# Redesigning a nanobody against an immunoglobulin-like domain from Nocardiopsis

The target is an Ig-like domain-containing protein from the bacterium *Nocardiopsis*, and the binder is a nanobody (VHH). Both the structures and the outcomes below are a model's expectations, not measurements, and real binding may differ.

Target sequence: MKHKRSTFLTTALAAAATAALLHAQPAWADTSCLSVPTDPALSASGTHVSAGARNGCGALTVLWLVRLATPTQPRTIQERALPAGTEGTVHVDCRRTGTHSYQAVVWDPNMMFNRTSSTVTLTC

Starting binder: QVQLQESGGGLVQAGGSLRLSCAASAAIFSNSFMGWYRQAPGKERAAAAAAFFFGLTWAADSVKGRFTISRDNAKNTVYLQMNSLKPEDTAVYYCAAPNISTGGYPYWGQGTQVTVSS

Binder residues are numbered sequentially along the chain, not by an antibody scheme.

In the modelled starting complex, the binder leaned on an oily, aromatic area of the target. From CDR1, Phe33 lay against the target's Trp64 and Met111. From CDR2, Phe52 touched the target's Leu60, Val62 and Glu79, while Phe53 packed against Glu79 and hydrogen-bonded to it through its own backbone. From CDR3, Pro98 contacted the target's Trp64, Trp107 and Met111, Ile100 reached Trp64, Pro74 and Arg75, and Tyr105 and Pro106 both met Met112. Framework residues Tyr37, Arg45 and Trp108 filled in the edges. This design was the first incumbent.

## P98R and P106I

The first mutant carried two CDR3 mutations, P98R and P106I, and its predicted affinity decreased sharply, so the incumbent stayed. Pro98 had packed against the target's Trp64, Trp107 and Met111, and Pro106 against Met111 and Met112. With both replaced, the model found no binding pose it could trust. A likely factor is the large, charged arginine placed among nonpolar and aromatic target side chains, though the pair cannot divide the blame.

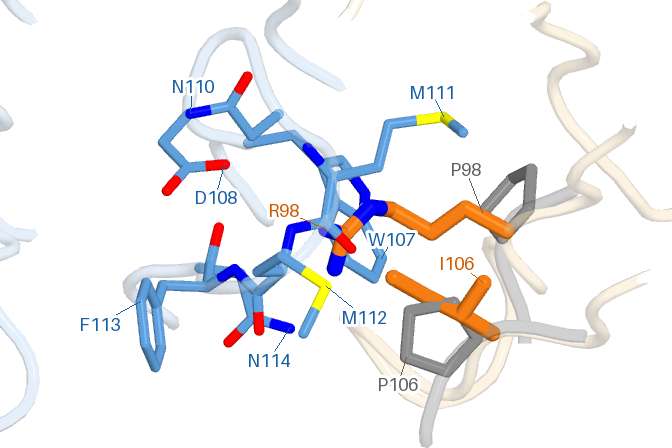
P98R and P106I, with the old side chains in gray, the new ones in orange and target residues including Trp107, Met111 and Met112 in blue. Each close-up shows one of several predicted models, with close polar atoms joined by dashes; the text follows the consensus of the predictions, so the two can differ.

## G35P, A96I and P98E

This mutant combined G35P in CDR1 with A96I and P98E in CDR3. It came out far behind in the prediction, and the incumbent was kept. Gly35 had no lasting contact with the target and Ala96 only grazed the target's Met111, so Pro98 was the main contact at stake. No reliable pose emerged. Glutamate's negative charge probably suited the oily surroundings of position 98 poorly, but the other two mutations may have contributed.

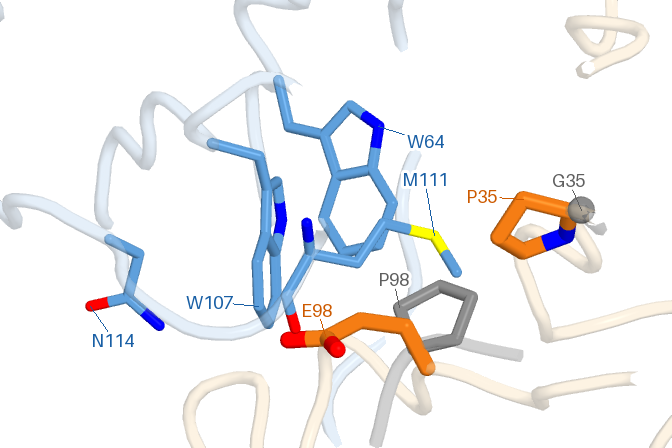
P98E and G35P, with the target's Trp64, Trp107, Met111 and Asn114.

## P98R

Here P98R was tested alone, and the mutant was less likely to bind, by the model; the incumbent stood. The loss was plain but smaller than when P106I came with it. Proline's contacts with the target's Trp64, Trp107 and Met111 gave way to an uncertain placement. This isolates a cost of arginine at position 98 in this design, and hints that P106I did nothing to repair it.

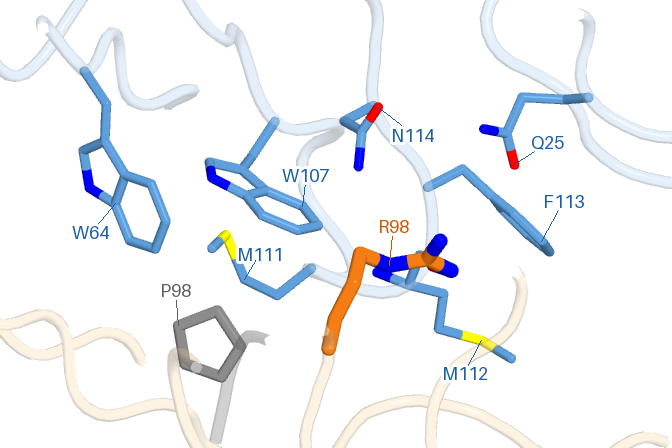
P98R, with target residues including Trp64, Trp107, Met111 and Met112.

## F33A, F53L and Y105T

Three mutations came together: F33A in CDR1, F53L in CDR2 and Y105T in CDR3. Predicted affinity increased, and this mutant became the incumbent. Ala33 kept only a slight touch on the target's Trp64, and Thr105 gave up Tyr105's contacts with Phe8 and Met112. Leu53, however, packed on the target's Trp64 and Thr76 while its backbone still hydrogen-bonded to Glu79. The binder also shifted, bringing its Ala47 against the target's Asn110 and its Ala50 against Met111. Trimming bulk may have allowed this closer fit, but no single mutation can claim the gain.

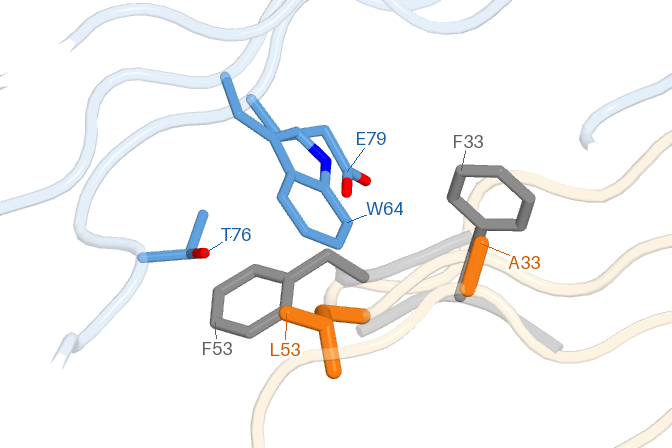
F33A and F53L, with the target's Trp64, Thr76 and Glu79.

## F52M and I100V

F52M in CDR2 was paired with I100V in CDR3, and the mutant came out behind in the prediction, leaving the incumbent in place. Met52 kept the target's Val62 and Met111, gained Trp64 and Glu79, and lost Trp107. Val100 held Trp64 and Trp107 but no longer reached Val66 or Val105. Valine is shorter than isoleucine, which plausibly explains that lost reach; the share owed to methionine is unclear.

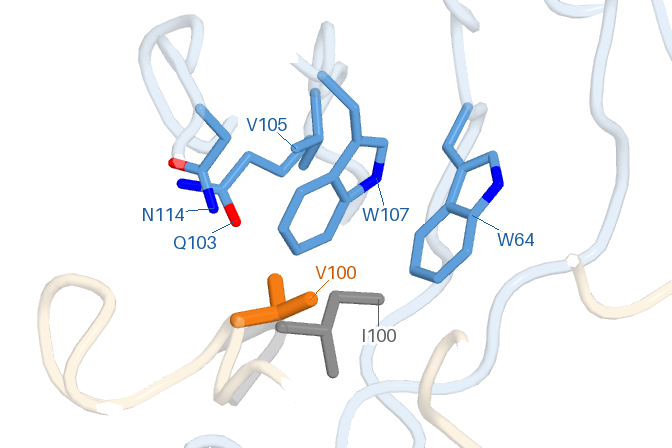
I100V, with the target's Trp64, Gln103, Val105, Trp107 and Asn114.

## W58Y

W58Y, a single mutation in CDR2, left predicted affinity about where it was, and the incumbent was retained. Trp58 had only brushed the target's Pro109, whereas Tyr58 packed on Met111. One modest aromatic contact was apparently exchanged for another, with no clear benefit.

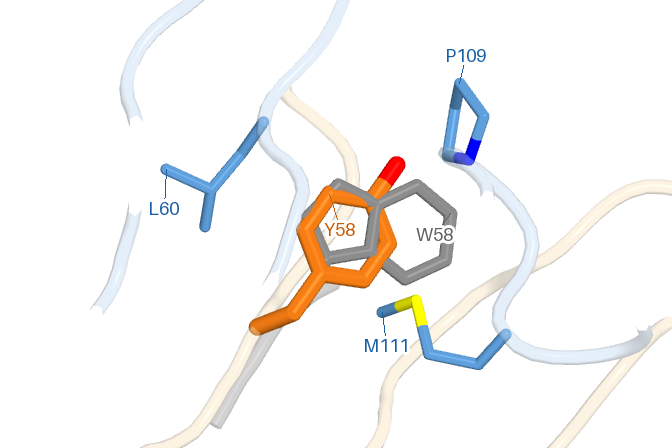
W58Y, with the target's Leu60, Pro109 and Met111.

## F52Y

F52Y, also alone in CDR2, was another near tie by the model, and the incumbent did not change. Phe52 had packed on the target's Val62, Trp107 and Met111; Tyr52 kept Val62 and Met111 but lost Trp107. Tyrosine preserves the aromatic ring, which may be why the swap was tolerated, while its added hydroxyl gained no listed contact.

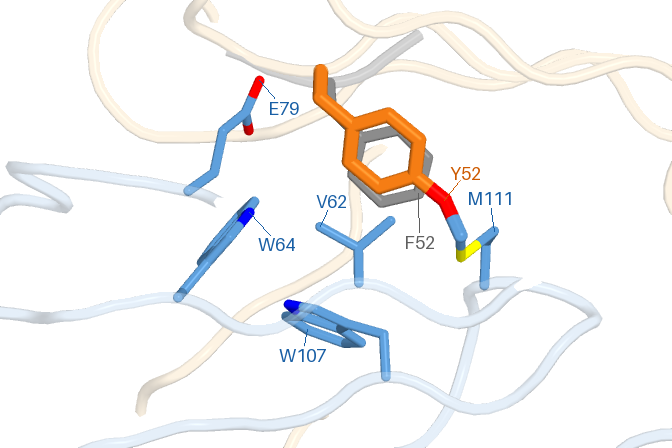
F52Y, with the target's Val62, Trp64, Glu79, Trp107 and Met111.

## F54N and P98R

F54N in CDR2 joined P98R in CDR3, and predicted affinity fell heavily; the incumbent remained. Phe54 had packed along the target's Thr76, Ile77, Gln78 and Glu79, with a backbone hydrogen bond to Glu79, and Pro98 had covered Trp107 and Met111. Neither new side chain was placed with confidence. Small, polar asparagine offers less nonpolar surface than phenylalanine, and arginine had already cost the starting design, so either could have contributed.

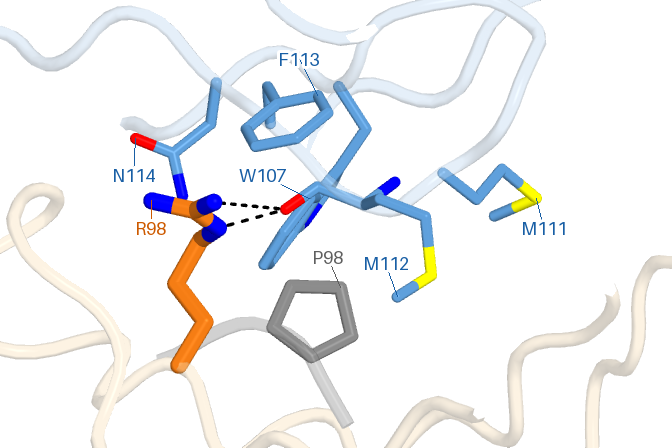
P98R, with the target's Trp107, Met111, Met112, Phe113 and Asn114.

## A50D and F52M

A50D and F52M, both in CDR2, made a mutant much less likely to bind, by the model, and the incumbent was kept. Ala50 had sat against the target's Met111, close to where Phe52 also packed. The modelled interface could no longer be trusted. Aspartate's charge beside a nonpolar methionine is a probable problem, although F52M had also been part of an earlier losing pair.

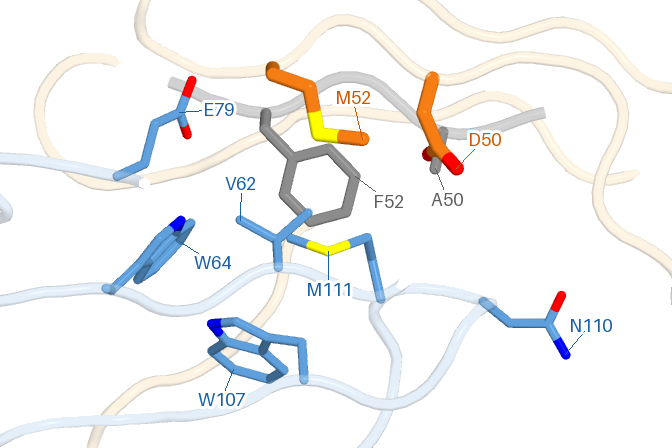
F52M and A50D, with target residues including Val62, Trp107, Asn110 and Met111.

## F52R and G103N

F52R in CDR2 came with G103N in CDR3, and the mutant finished far behind in the prediction. The incumbent stayed. Gly103 had no stable contact to lose, while Phe52 had packed on the target's Val62, Trp107 and Met111. No dependable pose was found. Replacing an aromatic ring with a charged side chain likely removed a good match to that nonpolar surface, though G103N was not tested separately.

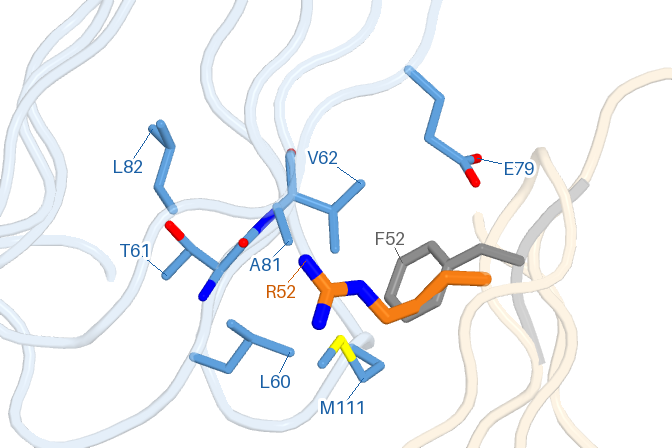
F52R, with target residues including Leu60, Val62, Glu79 and Met111.

## A33P and F54L

A33P in CDR1 and F54L in CDR2 raised predicted affinity together, and the mutant became the incumbent. Where Ala33 had merely grazed the target's Trp64, Pro33 packed on Trp64, Trp107 and Met111. Leu54 kept every contact of Phe54, including its backbone hydrogen bond to Glu79. The backbones of the binder's Gly55 and Leu56 now bonded to Glu79 too, and its Asn31 hydrogen-bonded to the target's Thr76. Proline's extra nonpolar surface over alanine may have helped, but the two mutations were not separated.

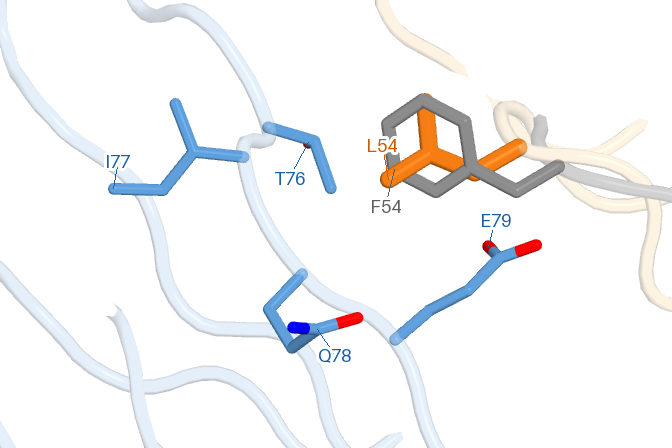
F54L, with the target's Thr76, Ile77, Gln78 and Glu79.

## F52Y, G55K and P98F

This mutant joined F52Y and G55K in CDR2 to P98F in CDR3. Its predicted affinity dropped by a large margin, and the incumbent held. Phe52 had been touching the target's Val62, Trp64, Trp107 and Met111, Gly55 had given a backbone hydrogen bond to Glu79, and Pro98 had packed on Trp107 and Met112. The prediction offered no firm pose in their place. Since F52Y alone had been nearly neutral, suspicion falls on the bulkier residues at 55 and 98, singly or together.

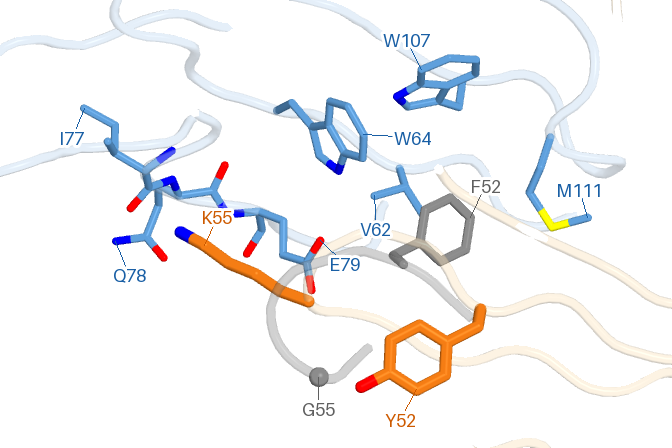
F52Y and G55K, with target residues including Val62, Trp64, Glu79, Trp107 and Met111.

## P98K

P98K, a lone CDR3 mutation, came out ahead in the prediction and was carried forward as the incumbent. Lys98 retained proline's packing on the target's Trp107 and Met112, and its side chain added a hydrogen bond to the backbone of Met112. The binder's Phe52 also gained Pro109, and its Ile100 gained Val66 and Pro74. The new polar bond, made without losing the packing, is the likeliest reason. Positive charge alone cannot be the explanation, because arginine had failed here in an earlier design.

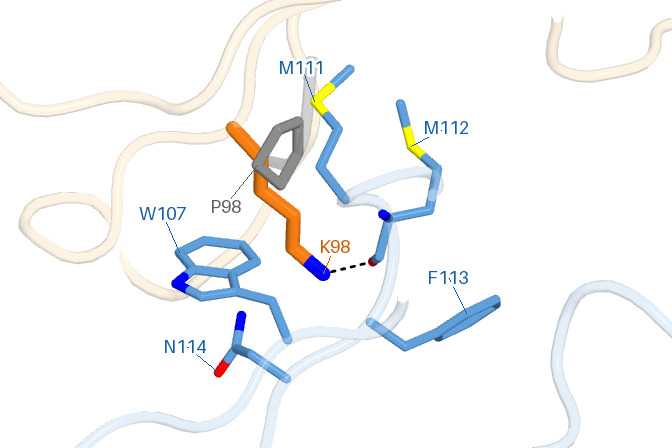
P98K, with the target's Trp107, Met111, Met112, Phe113 and Asn114.

## N31I and F52T

N31I in CDR1 and F52T in CDR2 made binding much less likely, by the model, so the incumbent stood. Asn31 had packed on the target's Pro74; Ile31 only skimmed Trp64 and Arg75. Thr52 hydrogen-bonded to the target's Glu79 and touched Met111, but lost Val62, Trp64, Trp107 and Pro109. The binder shifted, and the backbone hydrogen bonds from its residues 53, 54 and 55 to Glu79 disappeared. Threonine's small side chain probably could not replace the phenylalanine's broad packing.

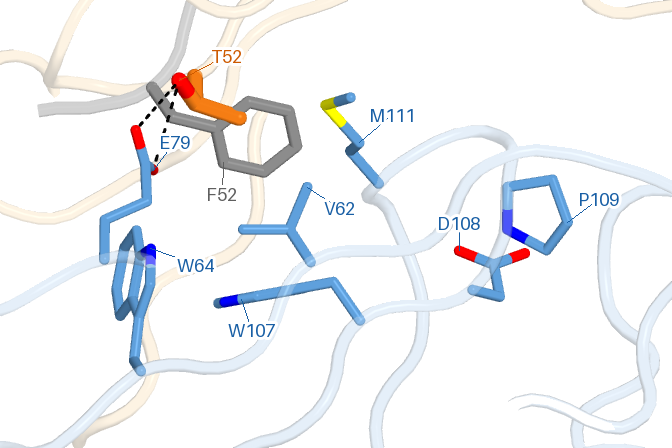
F52T, with target residues including Val62, Trp64, Glu79, Trp107 and Met111.

## N31T and L56V

N31T in CDR1 was combined with L56V in CDR2, and predicted affinity increased, making this mutant the incumbent. Thr31 made only light contact with the target's Trp64 and Pro74. Val56 let go of Arg80 but kept Val62, Glu79 and Ala81, along with its backbone hydrogen bond to Glu79. The binder's Ile100 traded Val66 for Val105. These small changes do not clearly explain the gain, nor show which mutation brought it.

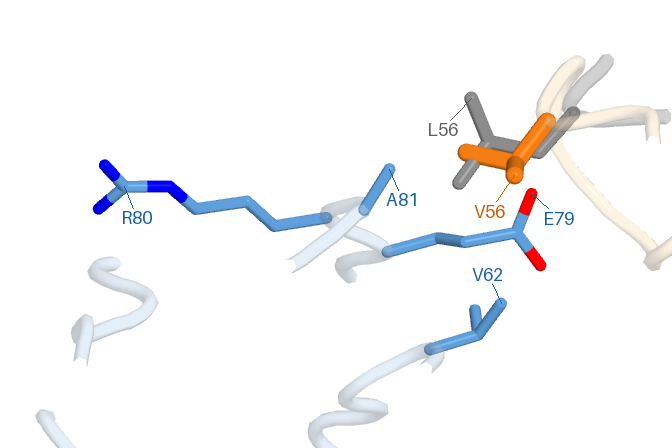
L56V, with the target's Val62, Glu79, Arg80 and Ala81.

## P33G and F52M

P33G in CDR1 and F52M in CDR2 produced a mutant far behind in the prediction, and the incumbent was kept. Pro33 had packed on the target's Trp64, Trp107 and Met111, and Phe52 on those three plus Val62 and Pro109. The model then lost confidence in the whole arrangement. Glycine has no side chain with which to replace proline's contacts, a likely part of the loss, with F52M a possible partner in it.

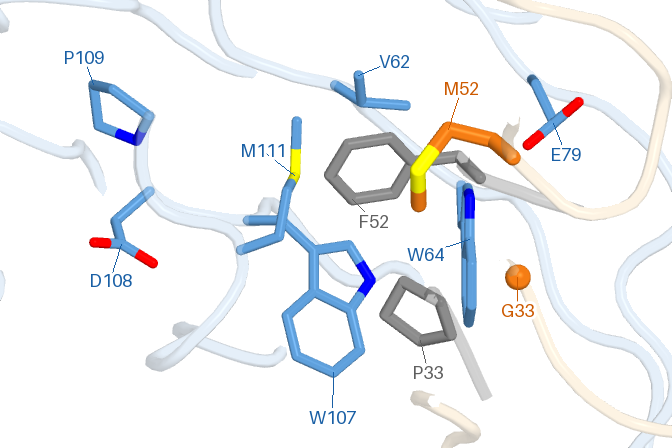
F52M and P33G, with target residues including Val62, Trp64, Trp107, Pro109 and Met111.

## A50V, G55N and A96F

A50V and G55N in CDR2 were joined by A96F in CDR3, and predicted affinity decreased greatly; the incumbent remained. The contacts looked healthy: Val50 packed on the target's Asn110 and Met111, Phe96 on Met111, and Asn55 kept its backbone hydrogen bond to Glu79. Elsewhere, the binder's Phe52 lost Trp64, and its Leu54 lost Thr76 and Ile77. Those losses seem too modest to account for so large a drop, which the contacts leave largely unexplained.

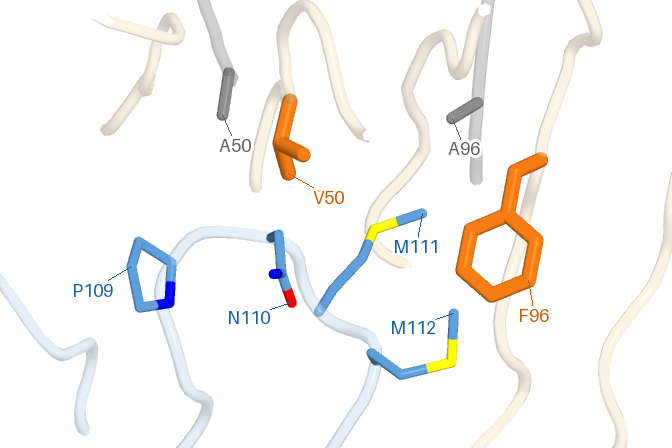
A50V and A96F, with the target's Pro109, Asn110, Met111 and Met112.

## The final design

The best design was the N31T and L56V mutant, which also carried F33P, F53L, F54L, P98K and Y105T relative to the start. Its predicted affinity was far higher than the starting design's, and the model was confident in its interface.

Final binder: QVQLQESGGGLVQAGGSLRLSCAASAAIFSTSPMGWYRQAPGKERAAAAAAFLLGVTWAADSVKGRFTISRDNAKNTVYLQMNSLKPEDTAVYYCAAKNISTGGTPYWGQGTQVTVSS

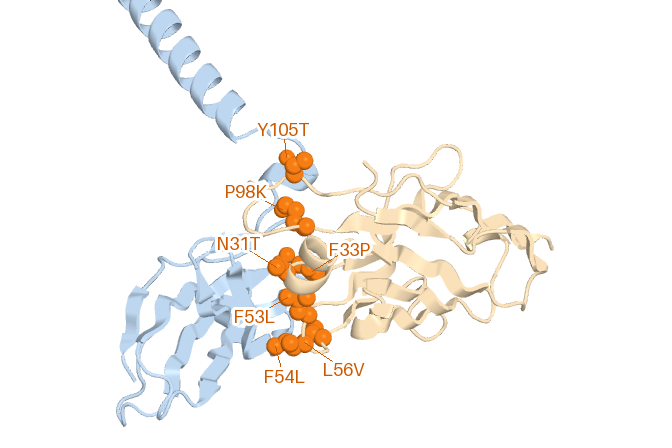
The whole final complex, with the target in pale blue, the binder in pale orange and the side chains that differ from the start as orange spheres.

## What this target wants from a binder

The predictions favor a nonpolar core over the target's Val62, Trp64, Trp107 and Met111. Binder position 52 is central to it: phenylalanine served best, tyrosine alone was about equal, and methionine, threonine and arginine appeared only in losing combinations. Position 33 favored proline, which packs on the same core; glycine there lost, though alongside F52M. Isoleucine at 100 supports the core, and its one trim to valine, also alongside F52M, lost.

Along the target's Thr76 to Ala81, the predictions favor medium-sized nonpolar side chains, with leucine at 53 and 54 and valine at 56, while the binder's backbone from 53 to 56 hydrogen-bonds to Glu79. Glycine at 55 is the safer choice, since lysine and asparagine appeared only in mutants that fell far behind.

Position 98 favors lysine, which can pack on Trp107 and also hydrogen-bond to the backbone of Met112. Arginine is no substitute on this evidence: it lost alone in the starting design and in both pairs that carried it. Glutamate and phenylalanine lost in company. At position 50, small alanine is the cautious choice against Met111, as aspartate and valine both arrived in losing groups.

What to avoid, then, is charge pressed into the nonpolar core, loss of the aromatic ring at 52, and the assumption that more contact means better binding: the trimmed side chains at 53 and 105 arrived with a predicted gain, while the added bulk at 50 and 96 arrived with a large predicted loss.